# Replacements in a nanobody against a PemK/MazF toxin

The target is a bacterial PemK/MazF family toxin from a type II toxin-antitoxin system, or possibly one domain of it.

Target sequence: MNKGEVWFVEFPLEEDESKSINRPVIVLDENILGVLSVKITKHKARKEDPYDIPIIYWEEASLRLASTARVSKVTLLTKDSFIFKIGNLHPDDLSRIEDMYRKFLKDNGAI

Starting nanobody sequence: QVQLQESGGGLVQPGGSLRLSCAASGTLFSRNYLGWYRQAPGKERELVASITNRVNTNYAESVEGRFTISRDNVKNTLYLQMNSLKPEDTAMYYCRDFWEKSWGQGTQVTVSS

The two are predicted to dock like this:
């Protein structure tokens, strides 16, 4: 799996990580521990979460609907969670999401 | 409720071809991601091929170059063209709508001399 790929995955529920729903994610990195992934949702970017990024070129990425990347919901997923590749994120969308991910890490003291 | 019905399975000699069909009802077929799984006796179901709403396809390595997944959004039908069949392809084949998490009943494919 490569950075900028969009995949359909089994994504764990926040309330109960033993349960999951199928949803698209953006791959940011793959390492021995897992696949660093950003949650995609059909809901609009929330004013209360500064890390929500609207995906401008969602059709080109084979998403079903206008979608939002929830950078605050970045998750390390196992490879077994990955079902199949949907497409690739447009470079402009990837750039905005990567910039926001770096900001998220800085704001939360990880870098 | 989505209903999926597979057909087109059968007995075929090695090197032969079959075309599987999956008729769908009760779904927004054209918007959904679809796929074919197979299950051989004593093995777990495995994803064989998938297709997105934008007709992006993925294949298991074991079938790449031999199988072709396609969809007809007018007829609400998913297809799997299987060429150069091998005995290892013997399995029950299932179609799936990944958004509805729905399965068909399956169609048996047997490749034997």
């Amino acid at each position: 799996m490569n950075k900028g790929e969009v995949w359909f995955v089994e994504f764990p529920l926040e309330e109960d990580e033993s349960k999951s729903i199928n949803r698209p994610v953006i791959v940011l990195d793959e390492n021995i521990l897992g696949v660093l992934s950003v949650k995609i949702t059909k809901h609009k970017a929330r004013k209360e979460d500064p890390y929500d990024i609207p995906i401008i070129y969602w059709e080109e990425a084979s998403l079903r609907l206008a979608s939002t990347a929830r950078v605050s919901k970045v998750t390390l997923l196992t490879k077994d969670s990955f079902i199949f590749k949907i497409g690739n994120l447009h470079p402009d969308d990837l750039s905005r999401i990567e910039d926001m991910y770096r900001k998220f890490l800085k704001d939360n003291g990880a870098i | 409720q989505v209903q999926l019905q597979e057909s087109g399975g059968g007995l075929v000699q090695p090197g032969g071809s079959l075309r599987l069909s999956c008729a769908a009802s009760g779904t927004l077929f054209s918007r959904n991601y679809l796929g074919w799984y197979r299950q051989a006796p004593g093995k777990e179901r495995e994803l064989v091929a998938s297709i997105t709403n934008r007709v992006n396809t993925n294949y298991a390595e074991s079938v790449e170059g031999r199988f072709t997944i396609s969809r007809d959004n007018v007829k609400n039908t998913l297809y799997l063209q299987m060429n150069s069949l091998k005995p290892e392809d013997t399995a029950m084949y299932y179609c799936r709508d990944f958004w509805e998490k729905s399965w068909g009943q399956g169609t048996q494919v047997t490749v034997s001399s």

The site on the target spans strand residues Phe8, Asn22 and Ile83 to Gly87, a loop from Ser62 to Leu65, and the helical Glu59 and Glu60. Numbering runs sequentially along each chain and follows no antibody scheme.

All structures and outcomes here come from computation, not from measurement. Each design is made from, and compared with, the best one so far, called the working design.

## Design 1: Y33N

Tyr33, in the binder's CDR1, packs against target Phe8, Arg64, Phe84 and Ile86 and hydrogen bonds to the backbone of Ser62. What happens when it becomes asparagine?

Result: Predicted binding is weaker, and the nanobody cannot be placed reliably. Asparagine can form hydrogen bonds, but it probably lacks the reach and surface to cover this largely hydrophobic patch.

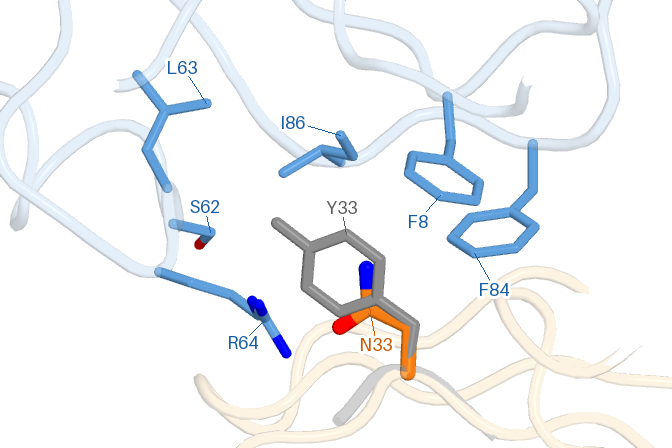
Y33N laid onto the earlier pose near Phe8, Ser62, Arg64, Phe84 and Ile86, with the old side chain gray, the new one orange and target residues blue. These views use one predicted model apiece and draw its polar contacts as dashes; only those that persist from model to model count as bonds in the text.

## Design 2: R31L and R54T

Binder Arg31 in CDR1 grazes target Arg64 and Leu65, while Arg54 in CDR2 rests against target Ser62. How do leucine at 31 and threonine at 54 compare?

Result: The pair is predicted to diminish binding and leaves the pose uncertain. Both replacements remove a long, positively charged side chain, but their effects cannot be separated here.

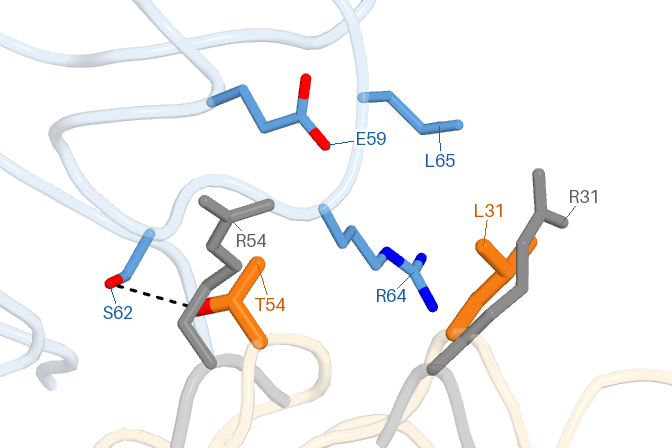
R31L and R54T with target Glu59, Ser62, Arg64 and Leu65.

## Design 3: R54L

This time only binder Arg54, which lies against target Ser62, is replaced. What does leucine do there?

Result: Predicted binding is weaker, with no dependable pose. Target Glu59 and Glu60 are nearby, so this acidic edge may suit a long, positive side chain better than a nonpolar one.

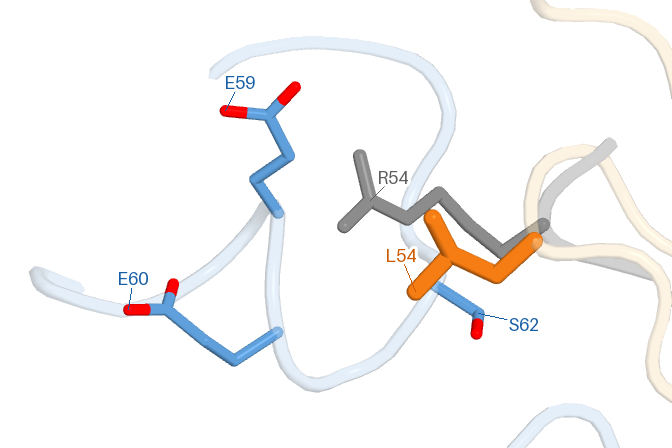
R54L beside target Glu59, Glu60 and Ser62.

## Design 4: N53S

Asn53 in the binder's CDR2 only brushes target Ser62, Leu63 and Arg64. What is the effect of the smaller serine?

Result: Serine is predicted to diminish binding, and no clear binding mode emerges. Such light contacts do not explain the loss, though the asparagine may help shape CDR2.

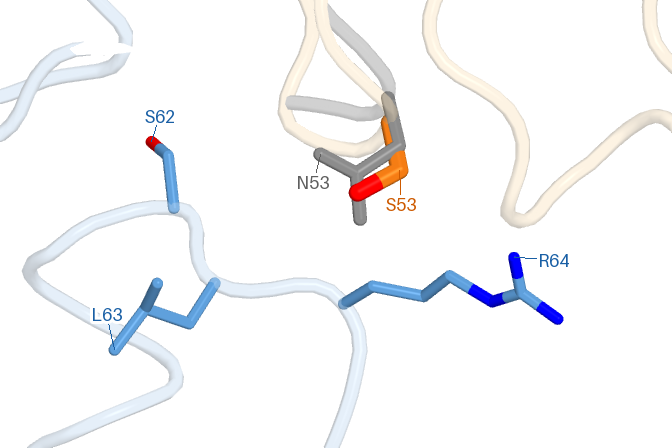
N53S near target Ser62, Leu63 and Arg64.

## Design 5: F98V

Binder Phe98 in CDR3 packs against target Phe8, Ile83 and Phe84, and its backbone hydrogen bonds to Asn22. How does valine fare in its place?

Result: Predicted binding is weaker, and the model finds no convincing placement. Valine is hydrophobic too, but probably too short to fill the space the ring occupies.

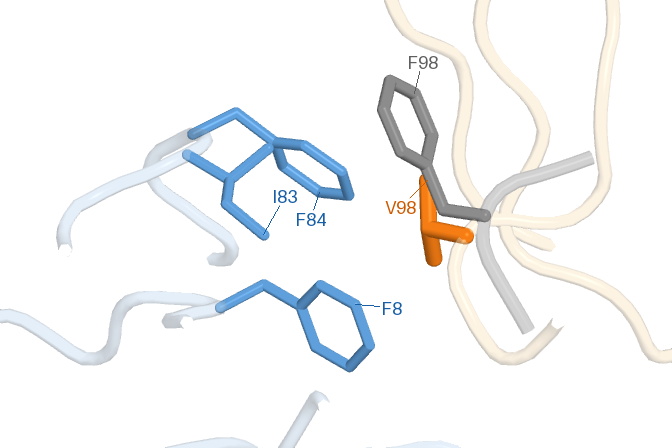
F98V with target Phe8, Ile83 and Phe84.

## Design 6: Y33R and N56S

Binder Tyr33 covers the patch around target Phe84, and Asn56 in CDR2 hydrogen bonds to target Ser62 and the backbone of Ile86. What follows from arginine at 33 and serine at 56?

Result: Together they are predicted to diminish binding, and the pose is unresolved. Arginine would bring positive charge next to target Arg64, and serine may be too short to bridge Ser62 and Ile86. Either could be responsible.

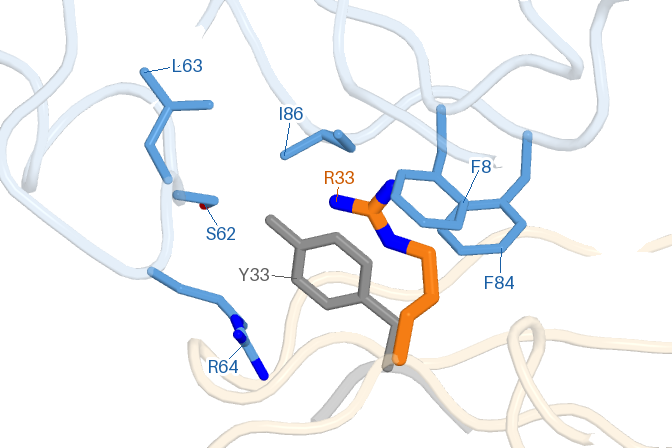
Y33R laid onto the earlier pose near target Phe8, Ser62, Arg64, Phe84 and Ile86.

## Design 7: W99N

Trp99 in the binder's CDR3 lies against target Phe8 and Arg64. What happens when this large aromatic residue becomes asparagine?

Result: Predicted binding is much stronger, and this becomes the working design. Asn99 stays against Arg64 but gives up the contact with Phe8. A compact polar side chain may fit beside the arginine more easily than a bulky ring does.

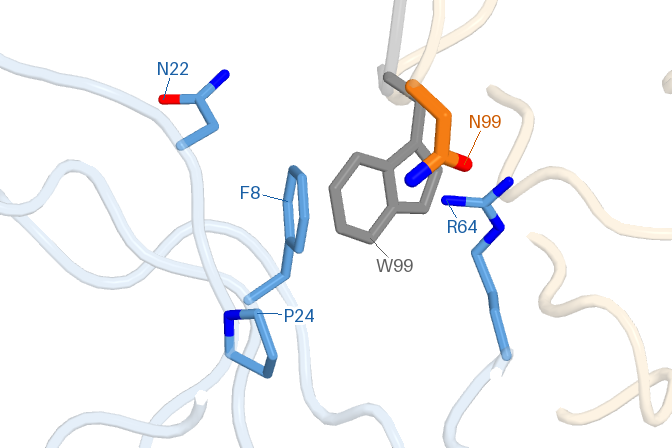
W99N among target Phe8, Asn22, Pro24 and Arg64.

## Design 8: Y33F and F98Y

Binder Tyr33 and Phe98 both contact target Phe8 and Phe84, and Tyr33 also hydrogen bonds to the Ser62 backbone. What if a hydroxyl is removed at 33 and added at 98?

Result: Predicted binding is much weaker, and the complex has no trustworthy pose. Phe33 cannot make the side-chain hydrogen bond, while Tyr98 would bring a polar group to a hydrophobic surface. The loss could come from either or both.

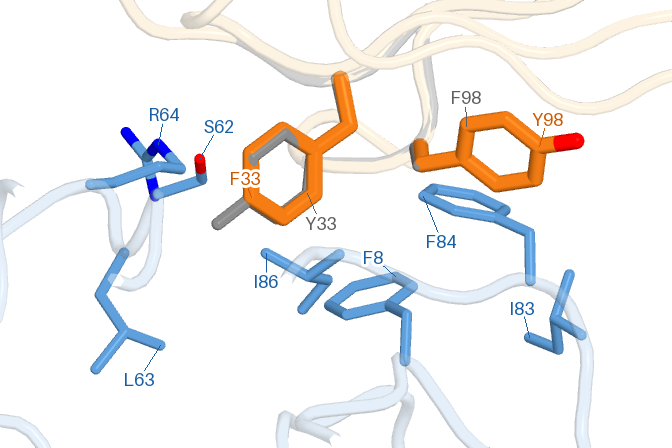
Y33F and F98Y with target Phe8, Ser62, Arg64, Ile83, Phe84 and Ile86.

## Design 9: R31D

In the working design, the backbone of binder Arg31 hydrogen bonds to target Arg64. What does reversing the charge with aspartate do?

Result: The replacement is predicted to diminish binding. Asp31 keeps the backbone hydrogen bond but forms no salt bridge with Arg64, so the opposite charges apparently go unused. The contacts leave the loss itself unexplained.

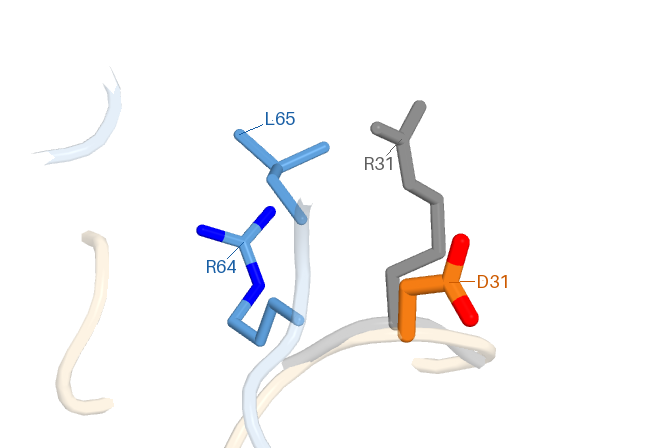
R31D beside target Arg64 and Leu65.

## Design 10: N99Y

Binder Asn99 sits against target Arg64. How does tyrosine compare?

Result: With tyrosine, predicted binding is weaker. The ring touches both Phe8 and Arg64, as tryptophan does. This suggests that aromatic bulk fits poorly here, even though it reaches more of the target.

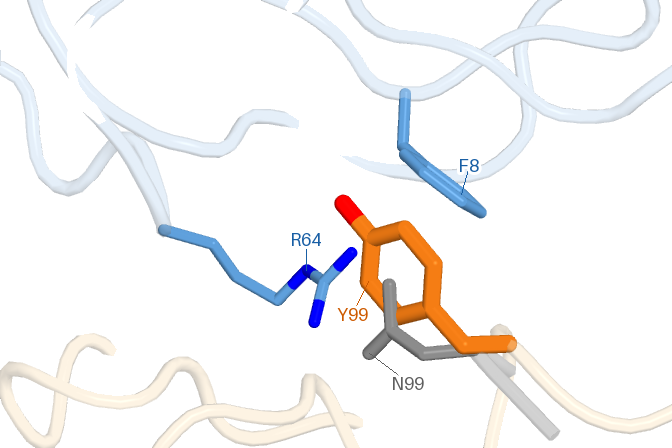
N99Y with target Phe8 and Arg64.

## Design 11: Y33L and F98Y

Binder Tyr33 reaches from target Phe8 and Phe84 to the Ser62 backbone, and Phe98 meets Phe8, Ile83 and Phe84. What comes of leucine at 33 combined with tyrosine at 98?

Result: The combination is predicted to diminish binding sharply, and the nanobody's position is uncertain. Leucine lacks both the ring and the hydroxyl of Tyr33, which may matter. F98Y is again paired with another replacement, so its own effect remains unknown.

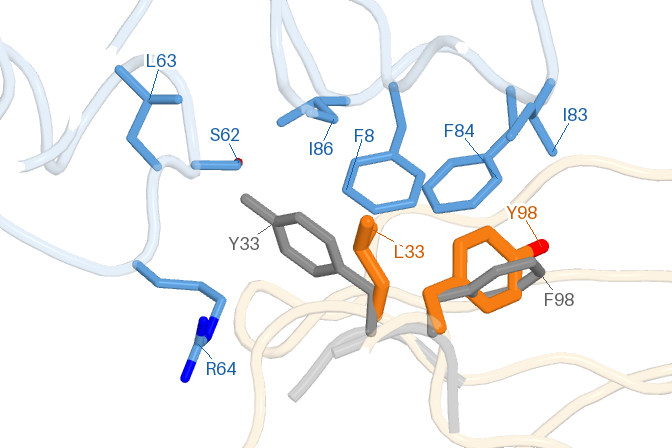
Y33L and F98Y laid onto the earlier pose near target Phe8, Ser62, Arg64, Ile83, Phe84 and Ile86.

## Design 12: F98S

The ring of binder Phe98 rests on target Phe8, Ile83 and Phe84. What is the outcome with serine as the only change?

Result: Predicted binding is far weaker, and no reliable complex is found. Like the valine result, this suggests that the patch needs a large hydrophobic partner.

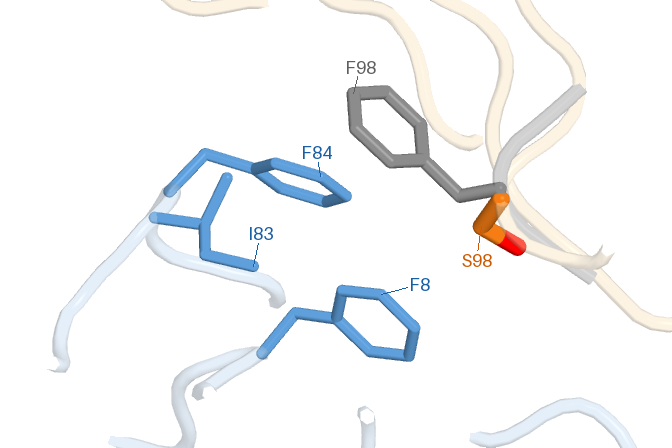
F98S laid onto the earlier pose beside target Phe8, Ile83 and Phe84.

## Design 13: L34F and V55G

Neither binder Leu34 in CDR1 nor Val55 in CDR2 makes lasting contact with the target. What happens with phenylalanine at 34 and glycine at 55?

Result: The pair is predicted to boost binding, and both join W99N in the working design. Neither new residue touches the target consistently. Elsewhere, binder Arg31 now packs against Arg64, while framework Leu47 loses contact with target Ile83 and Phe84.

The effect is probably indirect. Phenylalanine may alter the packing beneath CDR1, and glycine may ease the CDR2 turn, but neither can be credited alone.

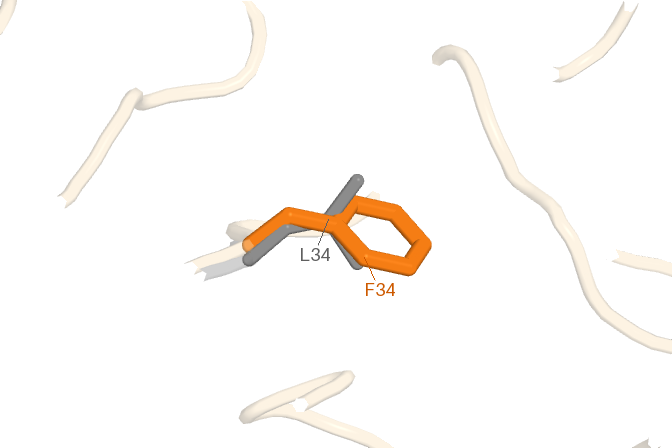
L34F, with no target residue close enough to be drawn.

## Design 14: K101E

Lys101 in the binder's CDR3 makes only glancing contact with target Ile21. How does a switch to negatively charged glutamate turn out?

Result: Predicted binding is stronger, so K101E is added to the working design. Glu101 just brushes target Asn22, and binder Leu47 regains its contact with Ile83. No salt bridge accounts for the gain, which may reflect longer-range electrostatics or a small shift in CDR3.

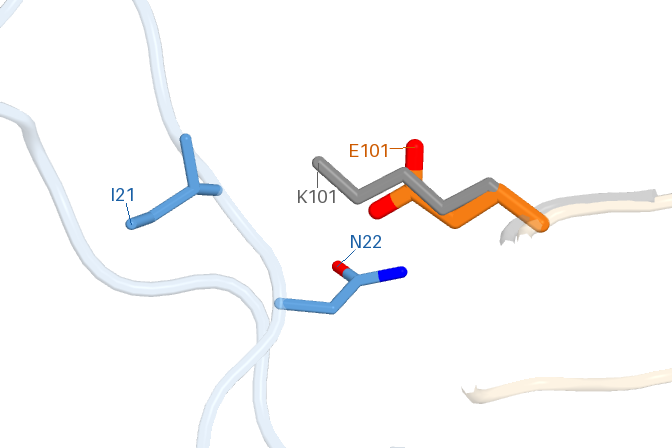
K101E near target Ile21 and Asn22.

## Design 15: N99S

Binder Asn99 still lies against target Arg64. What does serine, also polar but smaller, do here?

Result: This replacement is predicted to diminish binding. Ser99 keeps the contact with Arg64, and the backbone of binder Arg31 gains a hydrogen bond to that same residue. The contacts offer no clear cause, but asparagine's extra length or its amide may match the arginine better.

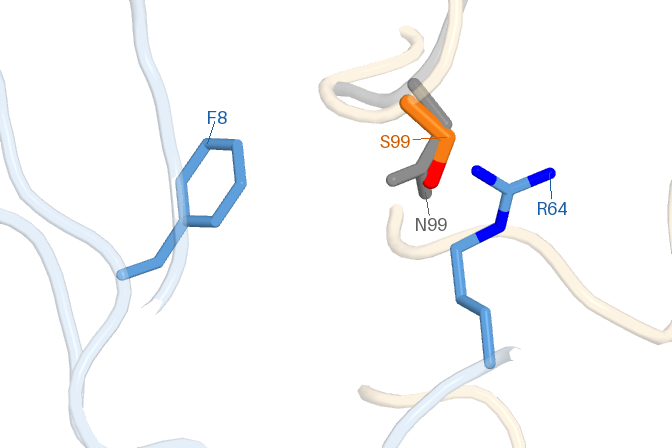
N99S with target Phe8 and Arg64.

## Design 16: N99W

Binder Asn99 contacts target Arg64 in a design that now includes L34F, V55G and K101E. How does the original tryptophan behave in this setting?

Result: Predicted binding is much weaker. Trp99 packs against target Phe8, Pro24 and Arg64, but binder Asn32 loses its hydrogen bond to Arg64, Tyr33 no longer packs against Arg64, and Leu47 leaves Ile83. The large ring seems to make its own contacts at the expense of those elsewhere.

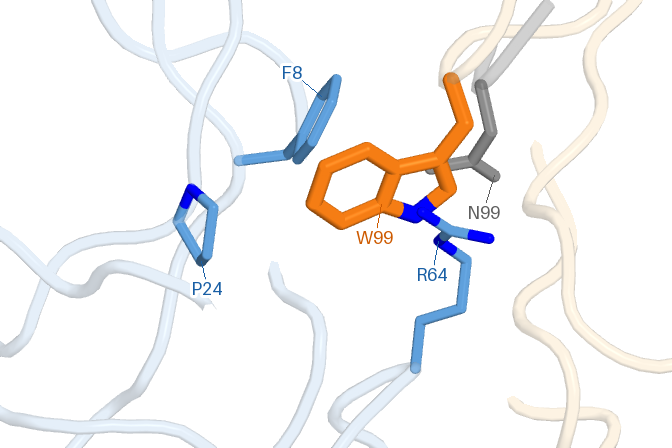
N99W among target Phe8, Pro24 and Arg64.

## What this target wants from a binder

The best design overall is design 14, which carries L34F, V55G, W99N and K101E. Its interface is modelled with confidence, and its predicted binding is much stronger than that of the starting nanobody.

Final sequence: QVQLQESGGGLVQPGGSLRLSCAASGTLFSRNYFGWYRQAPGKERELVASITNRGNTNYAESVEGRFTISRDNVKNTLYLQMNSLKPEDTAMYYCRDFNEESWGQGTQVTVSS

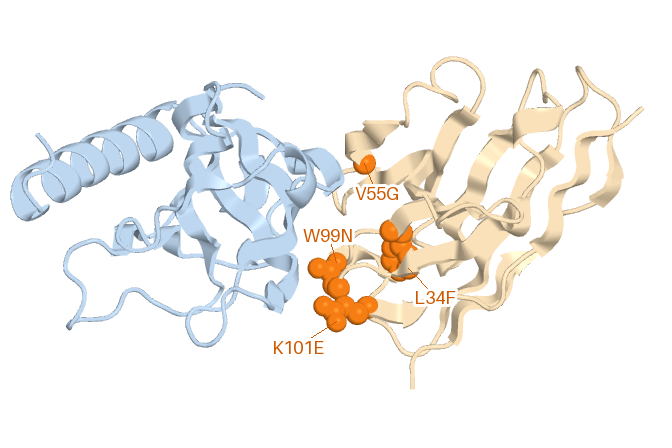
The whole final complex, with the target pale blue, the binder pale orange and the side chains that differ from the start as orange spheres.

The predictions favor an aromatic core, with binder Tyr33 and Phe98 covering target Phe8, Ile83, Phe84 and Ile86, and Tyr33 also bonding to the Ser62 backbone. Binder Leu47, Ser50, Thr52 and Asn58 add contacts along the same target strand, though none is varied here.

Around that core, they favor polar side chains. Binder Arg31, Asn32 and Asn99 gather around target Arg64, and at 99 asparagine does better than serine, tyrosine or tryptophan. In CDR2, Asn53 is preferred to serine, Arg54 hydrogen bonds to the backbone of target Glu59, and Asn56 links Ser62 with Ile86. At the margins, the predictions favor Glu101 and the pairing of Phe34 with Gly55.

The changes they disfavor are smaller side chains at 33 or 98, loss of the arginine at 54, aspartate at 31, and a bulky ring at 99, even when that ring touches more of the target.